# Minibinder variants against the NXF3 RRM domain

The target was the RRM domain of human nuclear RNA export factor 3 (NXF3).

Target sequence: WFKITVPFGIKYNEKWLLNLIQNECSVPFVPVEFHYENMHASFFVENASIAYALKNVSGKIWDEDNEKISIFVNPAGIPH

Starting binder sequence: SQEERDQRAFRREERLHRALIRWIKRLRPGVSPAEIRRLNRQFARFISHLKRNPRALRRVLRKRNQ

Backbone model:
């Protein structure tokens, strides 16, 4: 599994953020166990190809205040 | 007092932000200094926003406890 982390994602609505990411991501994905963690938003994906595609979305999406949204991807165990 | 609780929350968030930056550097040693500077600016603006907006701060704290 791969953990996707969006720094400062707690400031965004879940549906809005996931739709924004999906619109820029070249492949469809199913986020698993979306949650806020500290000031971040996190979710899991099972497929490495999807994780790679999500890594490429980083810095290509902006919030309503024109702040770039970063996406970090790291290998993870089973979702909690 | 509420002000003291808010000050403790902001100091906690500062510690967590430094931990985030250390984590990124450990797992992504090639991360550019420009990206680190951008993340630090985003943190500063977000904290400033929360300091000006008590309702926003309370919303963030509620989300974190869910």
């Amino acid at each position: 599994w791969f953990k996707i982390t969006v720094p400062f994602g707690i400031k965004y609505n879940e549906k809005w953020l996931l739709n924004l990411i999906q619109n820029e991501c070249s492949v469809p994905f199913v986020p698993v166990e979306f949650h806020y963690e500290n000031m971040h938003a996190s979710f899991f994906v099972e497929n490495a190809s999807i994780a790679y595609a999500l890594k490429n979305v980083s810095g290509k999406i902006w919030d309503e205040d024109n702040e770039k949204i970063s996406i970090f991807v790291n290998p993870a165990g089973i979702p909690h | 007092s509420q002000e003291e609780r808010d000050q403790r929350a902001f100091r906690r968030e500062e510690r967590l932000h430094r931990a985030l930056i250390r984590w990124i550097k450990r797992l992504r040693p090639g991360v550019s200094p420009a990206e680190i500077r951008r993340l630090n600016r985003q943190f500063a603006r977000f904290i400033s926003h929360l300091k000006r907006n008590p309702r926003a701060l309370r919303r963030v704290l509620r989300k974190r406890n869910q």

None of these binders was made or assayed; all structures and outcomes are computed predictions.

## Helices 1 and 2 against the target's strands and loops

Trial 1. The L27T variant was predicted to bind about as tightly as the starting sequence, which remained the working design. Leucine, at the end of binder helix 1, had rested against target N74. Threonine hydrogen-bonded to that residue instead, apparently an even trade.

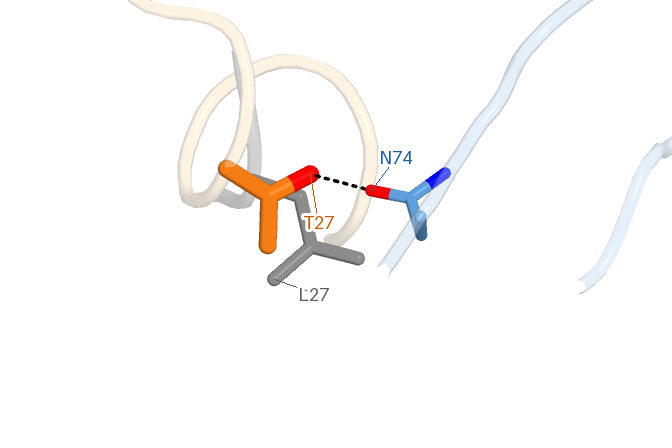
L27T beside target N74, with the old side chain gray, the new one orange and target residues blue. Each close-up shows one of several predicted models, with close polar atoms joined by dashes; the text goes by what most predictions agree on, which may be fewer bonds.

Trial 2. With L20T+L39W+Q42K+F46Q, predicted binding suffered badly. The original side chains had reached from helices 1 and 2 across much of the site, including target P7, F8, I10 and F72. The variant could not be placed reliably, so no new contacts were available to explain the loss.

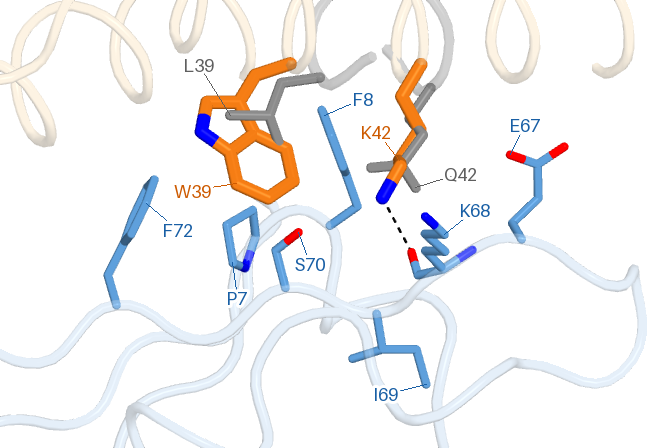
L39W and Q42K near target P7, F8, K68 and F72.

Trial 3. Next came H17F+L39H+Q42N+F46D, which greatly worsened modelled binding and left the binder's placement uncertain. Binder H17 and Q42 had touched target F8, while L39 and F46 had covered largely nonpolar surfaces. A charged aspartate plausibly suited target I10 and M39 poorly, though no edit was isolated here.

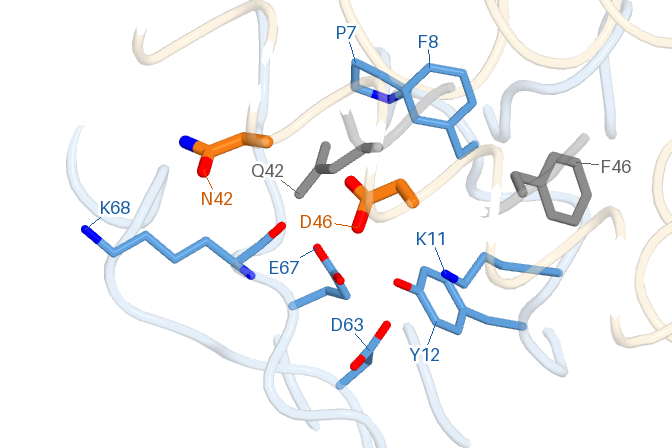
F46D and Q42N laid onto the working design's pose, near target F8, K11 and K68.

Trial 4. For variant E13M, computed affinity increased greatly, and it became the working design. Both side chains lay against target M39 from helix 1, but a flexible, nonpolar methionine probably made a better partner than charged glutamate. Elsewhere, binder R28 lost its proximity to the like-charged target K55, and binder L27 gained a contact with target F72 as binder L39 lost one.

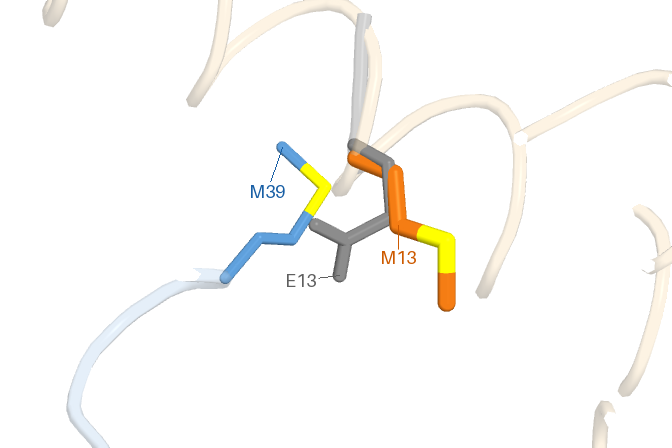
E13M beside target M39.

Trial 5. L27T, now in the M13 background, seemed to hurt predicted binding and was dropped. Here leucine had touched both target F72 and N74, whereas threonine only grazed N74. Compared with trial 1, there was more packing to lose and no compensating hydrogen bond, which may explain the different outcome.

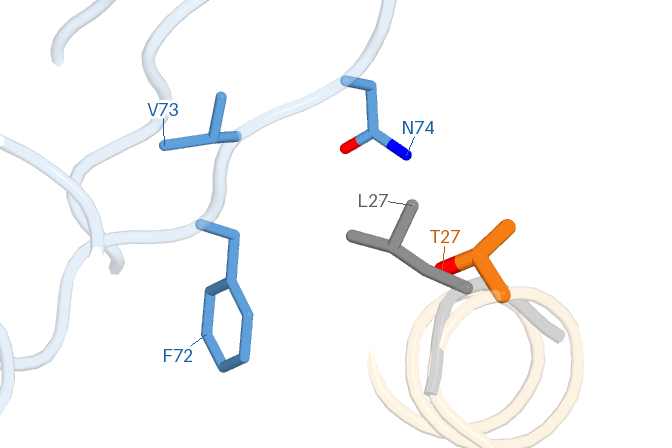
L27T beside target F72, V73 and N74.

Trial 6. In the presence of I24Q+L39D+R45L+V60S, modelled binding appeared sharply diminished. The edits put polar groups where the binder had met target F72, P7 and I10, and removed the arginine that formed a salt bridge with target E67. Any of these could have mattered, and no dependable bound structure emerged.

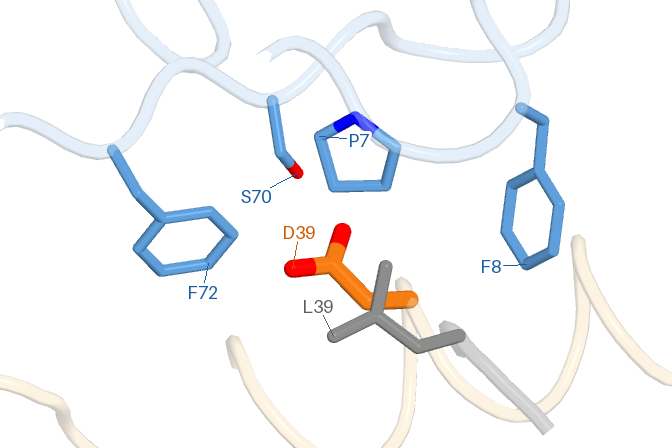
L39D laid onto the working design's pose, near target P7, F8, S70 and F72.

## Around target K68, S70 and F72

Trial 7. The R28N variant was predicted to bind less tightly than the working design. Arginine, in the loop after helix 1, had leaned on target F72, while the shorter asparagine only brushed target F72 and K55. Binder L27 also lost F72, although L39 regained it. Poorer coverage of that ring may have been the cost.

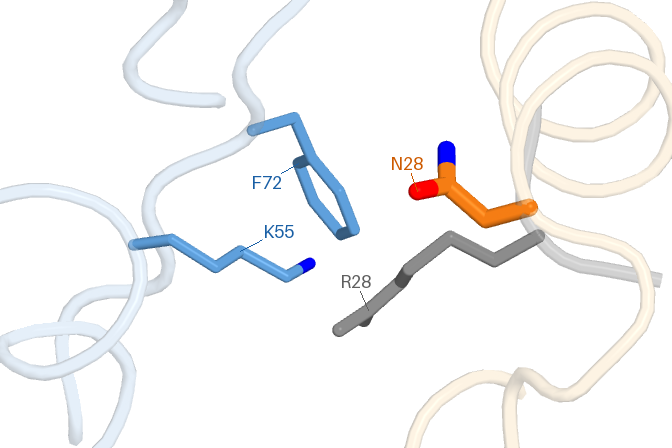
R28N near target K55 and F72.

Trial 8. As for Q42N, computed binding suffered heavily. Glutamine on helix 2 had touched target F8 and hydrogen-bonded to the backbone of target K68. Asparagine kept only the F8 contact, suggesting that an amide one carbon shorter could not reach the backbone. A new hydrogen bond from binder E35 to target S70 did not compensate.

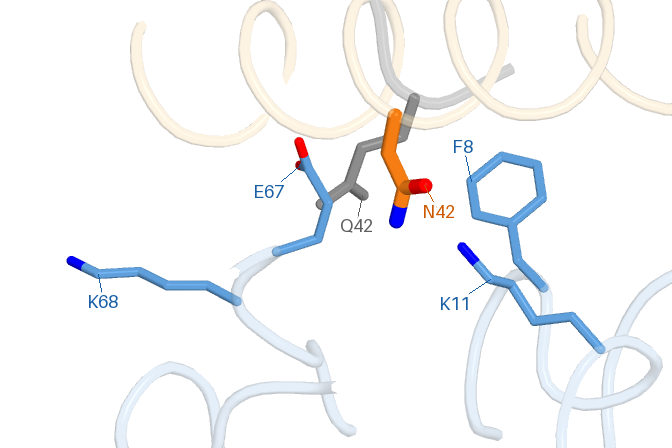
Q42N near target F8, K11, E67 and K68.

Trial 9. Next was W23T+R38Q+Q42N+R45M, which made predicted binding far worse and gave no trustworthy complex. Binder W23 had covered target F72 and N74, and the other three had made polar contacts with target E67, K68 and S70. Q42N might have sufficed for the loss, given trial 8.

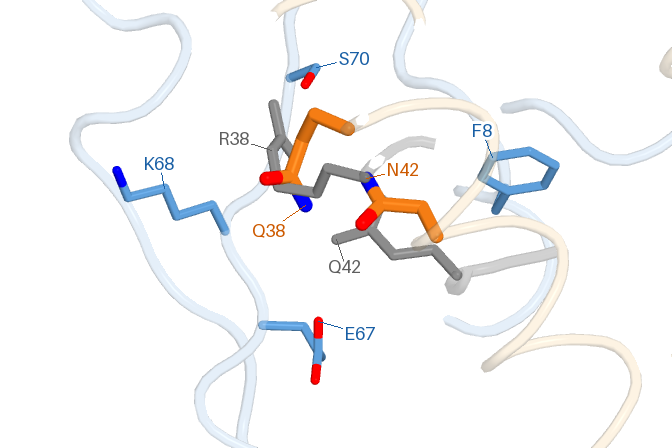
Q42N and R38Q near target F8, E67, K68 and S70.

## Helices 2 and 3 around target I10, M39 and K68

Trial 10. For variant V60I, computed affinity roughly matched the working design, so valine stayed. Both branched side chains met target I10 from helix 3, and the extra carbon found no new partner.

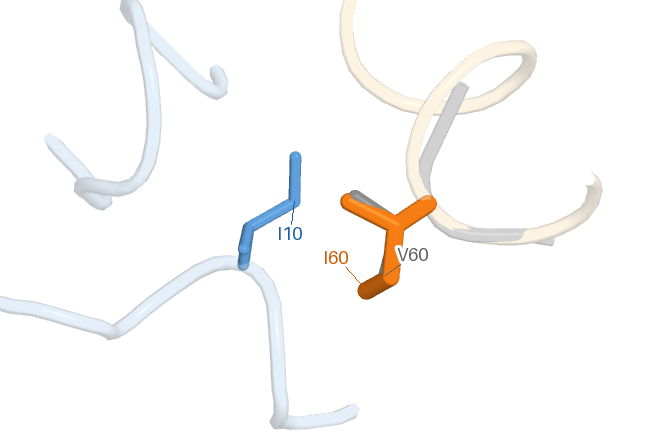
V60I beside target I10.

Trial 11. R64M seemed to help predicted binding and joined E13M in the working design. Arginine on helix 3 had only skimmed target I10 and N38, whereas methionine settled against both and against target M39. An uncharged chain probably suited this largely nonpolar patch, outweighing the lost hydrogen bond from binder K63 to the backbone of target Y12.

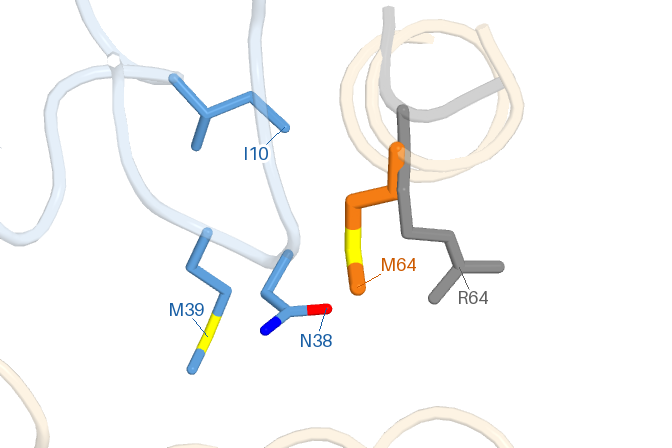
R64M beside target I10, N38 and M39.

Trial 12. With R38Q present, modelled binding appeared essentially unaffected, and the edit was not kept. Glutamine on helix 2 still lay along target K68 but lacked arginine's hydrogen bond to target S70, suggesting that this bond contributed little.

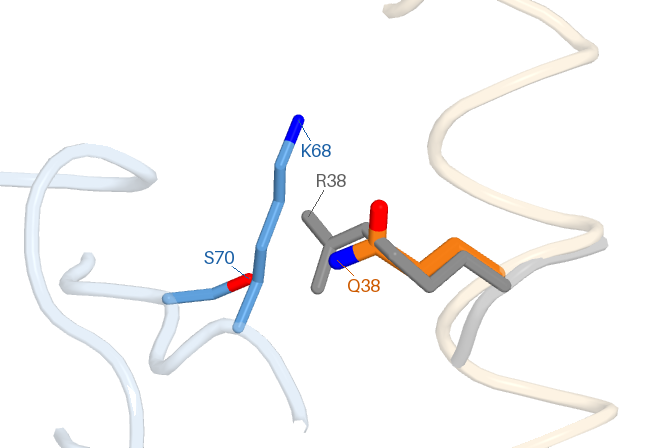
R38Q near target K68 and S70.

Trial 13. The V60Y variant was expected to bind less tightly than the working design. Tyrosine kept the contact with target I10 and added target K11, while binder H17 lost target F8. The contacts did not clearly explain the decline, although the ring may have been too bulky where valine and isoleucine fitted.

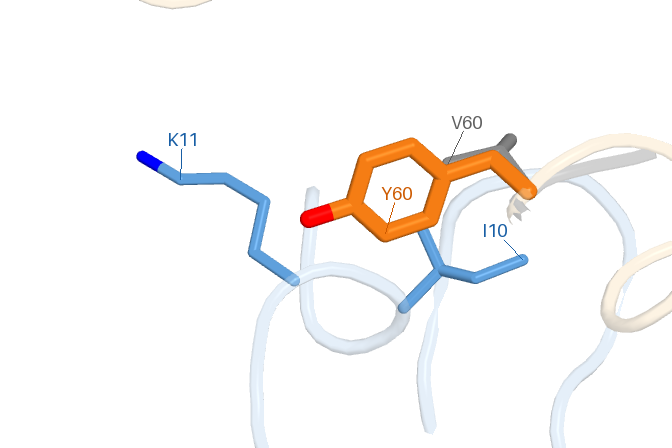
V60Y beside target I10 and K11.

Trial 14. In the case of F43M, predicted binding was about unchanged, and phenylalanine stayed. Either side chain reached target F8 and M39 from helix 2, so nonpolar bulk seemed sufficient without a ring. Binder H17 again lost target F8, this time with no evident penalty.

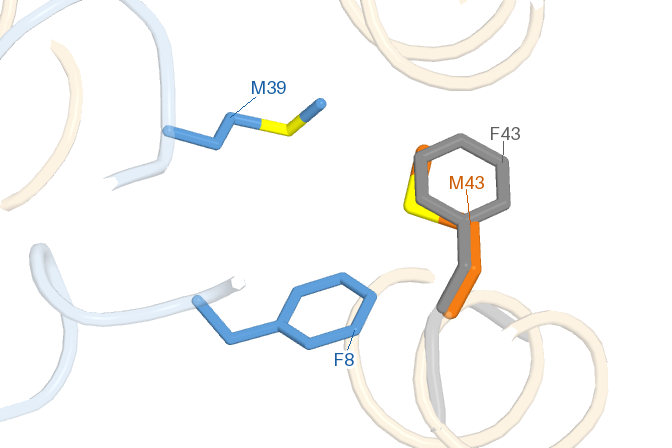
F43M beside target F8 and M39.

## Helix 1 along target P7, H40 and N74

Trial 15. Then came L20K+W23M+I24M+R45H, which worsened computed binding. Leucine had sat against target P7 and H40, but lysine scarcely reached H40. Neither methionine held a steady contact where W23 and I24 had covered target F72, and histidine touched target E67 without the salt bridge. Lost packing and lost charge pairing could both have contributed.

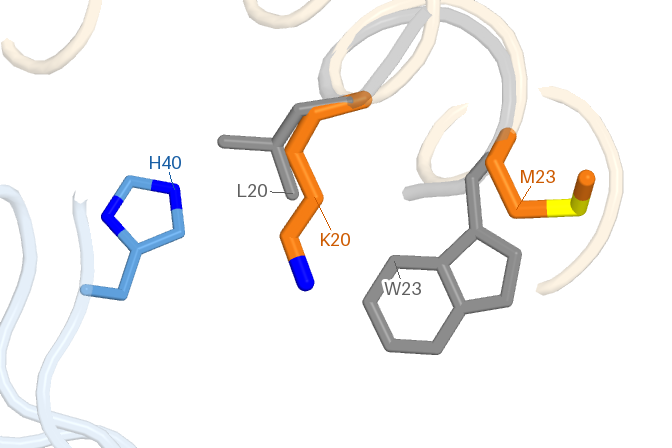
W23M and L20K with target H40, the earlier binder laid onto the variant's pose.

Trial 16. For variant L20F+L27S+R28N+R38Y, predicted affinity increased, and all four edits entered the working design. F20 kept target P7 and H40 and added target T5. S27 traded leucine's packing for a backbone hydrogen bond to target N74, and N28 stayed against target F72. Y38 lost the bond to target S70 but hydrogen-bonded to the backbone of target K68.

The broader ring at binder position 20 may have helped, but no edit could be credited alone. R28N had been unfavorable by itself, so its effect was either altered or outweighed here.

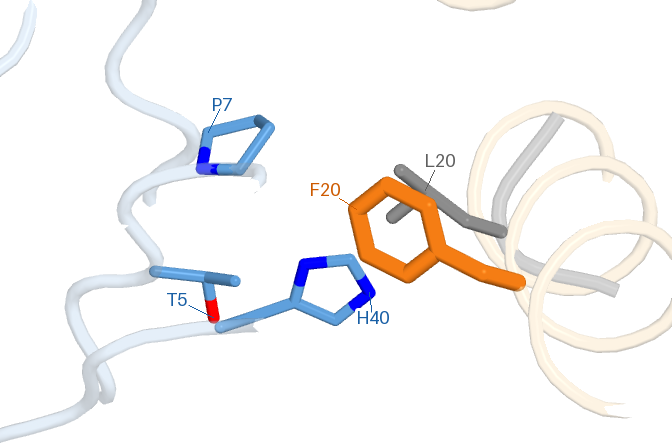
L20F beside target T5, P7 and H40.

## Around target I10, Y36 and N38

Trial 17. M13H+L16P+Q42Y+K63R seemed to hurt modelled binding severely. H13 exchanged contact with target M39 for a hydrogen bond to target N38, and Y42 bonded to target Y12 instead of the K68 backbone. P16 still touched target N38, but proline tends to disrupt helices. R63 added a bond to the backbone of target K11. The new bonds apparently could not offset the other changes.

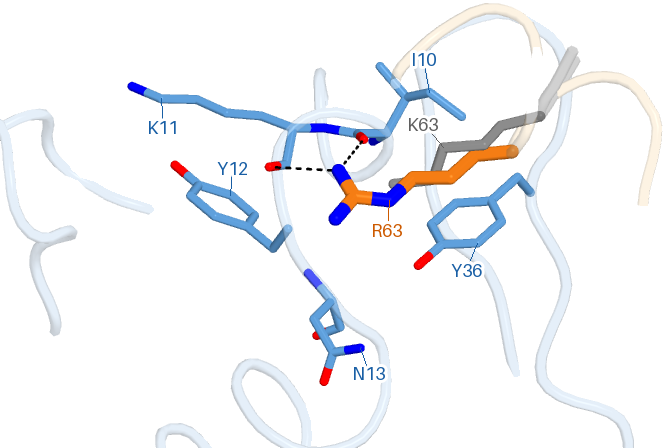
K63R near target I10, K11, Y12 and Y36.

Trial 18. In the presence of K63I, predicted binding appeared about the same, and lysine was retained. Isoleucine on helix 3 preserved the contacts with target I10 and Y36 without lysine's hydrogen bond to the I10 backbone, suggesting that packing was enough there.

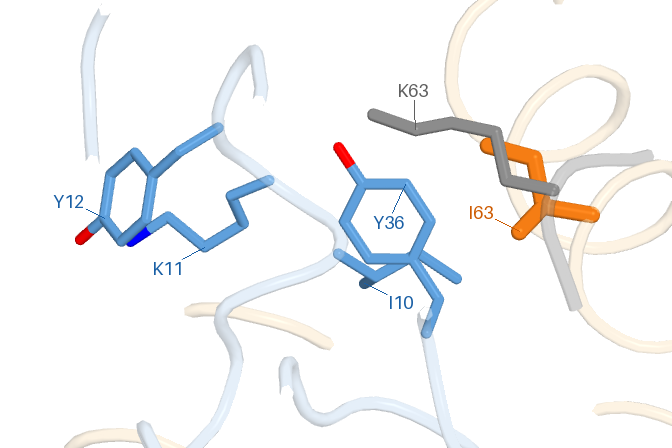
K63I near target I10, K11, Y12 and Y36.

## The whole interface

The best design overall carried E13M+L20F+L27S+R28N+R38Y+R64M. It was predicted to bind far better than the start, with a confidently modelled interface.

Final binder sequence: SQEERDQRAFRRMERLHRAFIRWIKRSNPGVSPAEIRYLNRQFARFISHLKRNPRALRRVLRKMNQ

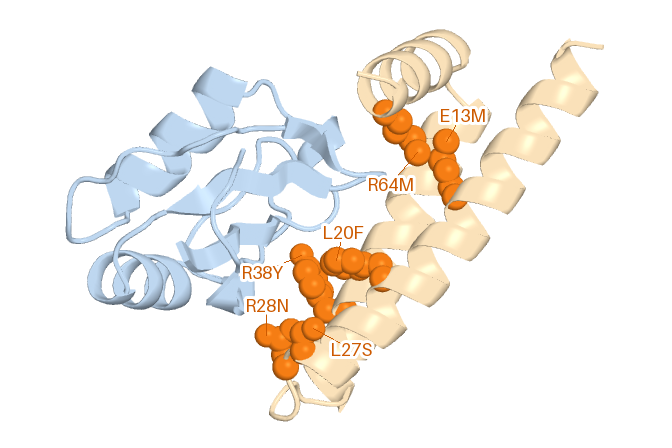
The final complex, with the target pale blue, the binder pale orange and side chains that differ from the start as orange spheres.

The predictions favored nonpolar coverage of target M39 and I10, with methionine at binder positions 13 and 64 in place of charged residues. They also strongly favored glutamine over asparagine at binder position 42, probably for its reach to the target K68 backbone. Binder position 60 accepted valine or isoleucine, 43 accepted phenylalanine or methionine, and 38 and 63 each tolerated losing a hydrogen bond.

Evidence from grouped edits was less specific. It supported hydrophobic binder residues at 20, 23, 24 and 39 over target P7, H40, F72 and N74, along with binder F46 near target I10 and binder R45 paired with target E67. Preferences at binder positions 27 and 28 seemed to depend on the surrounding sequence.

The predictions argued against shortening binder Q42 or placing tyrosine at 60 and, more tentatively, against proline within helix 1 or charged and polar side chains at 20, 39 and 46.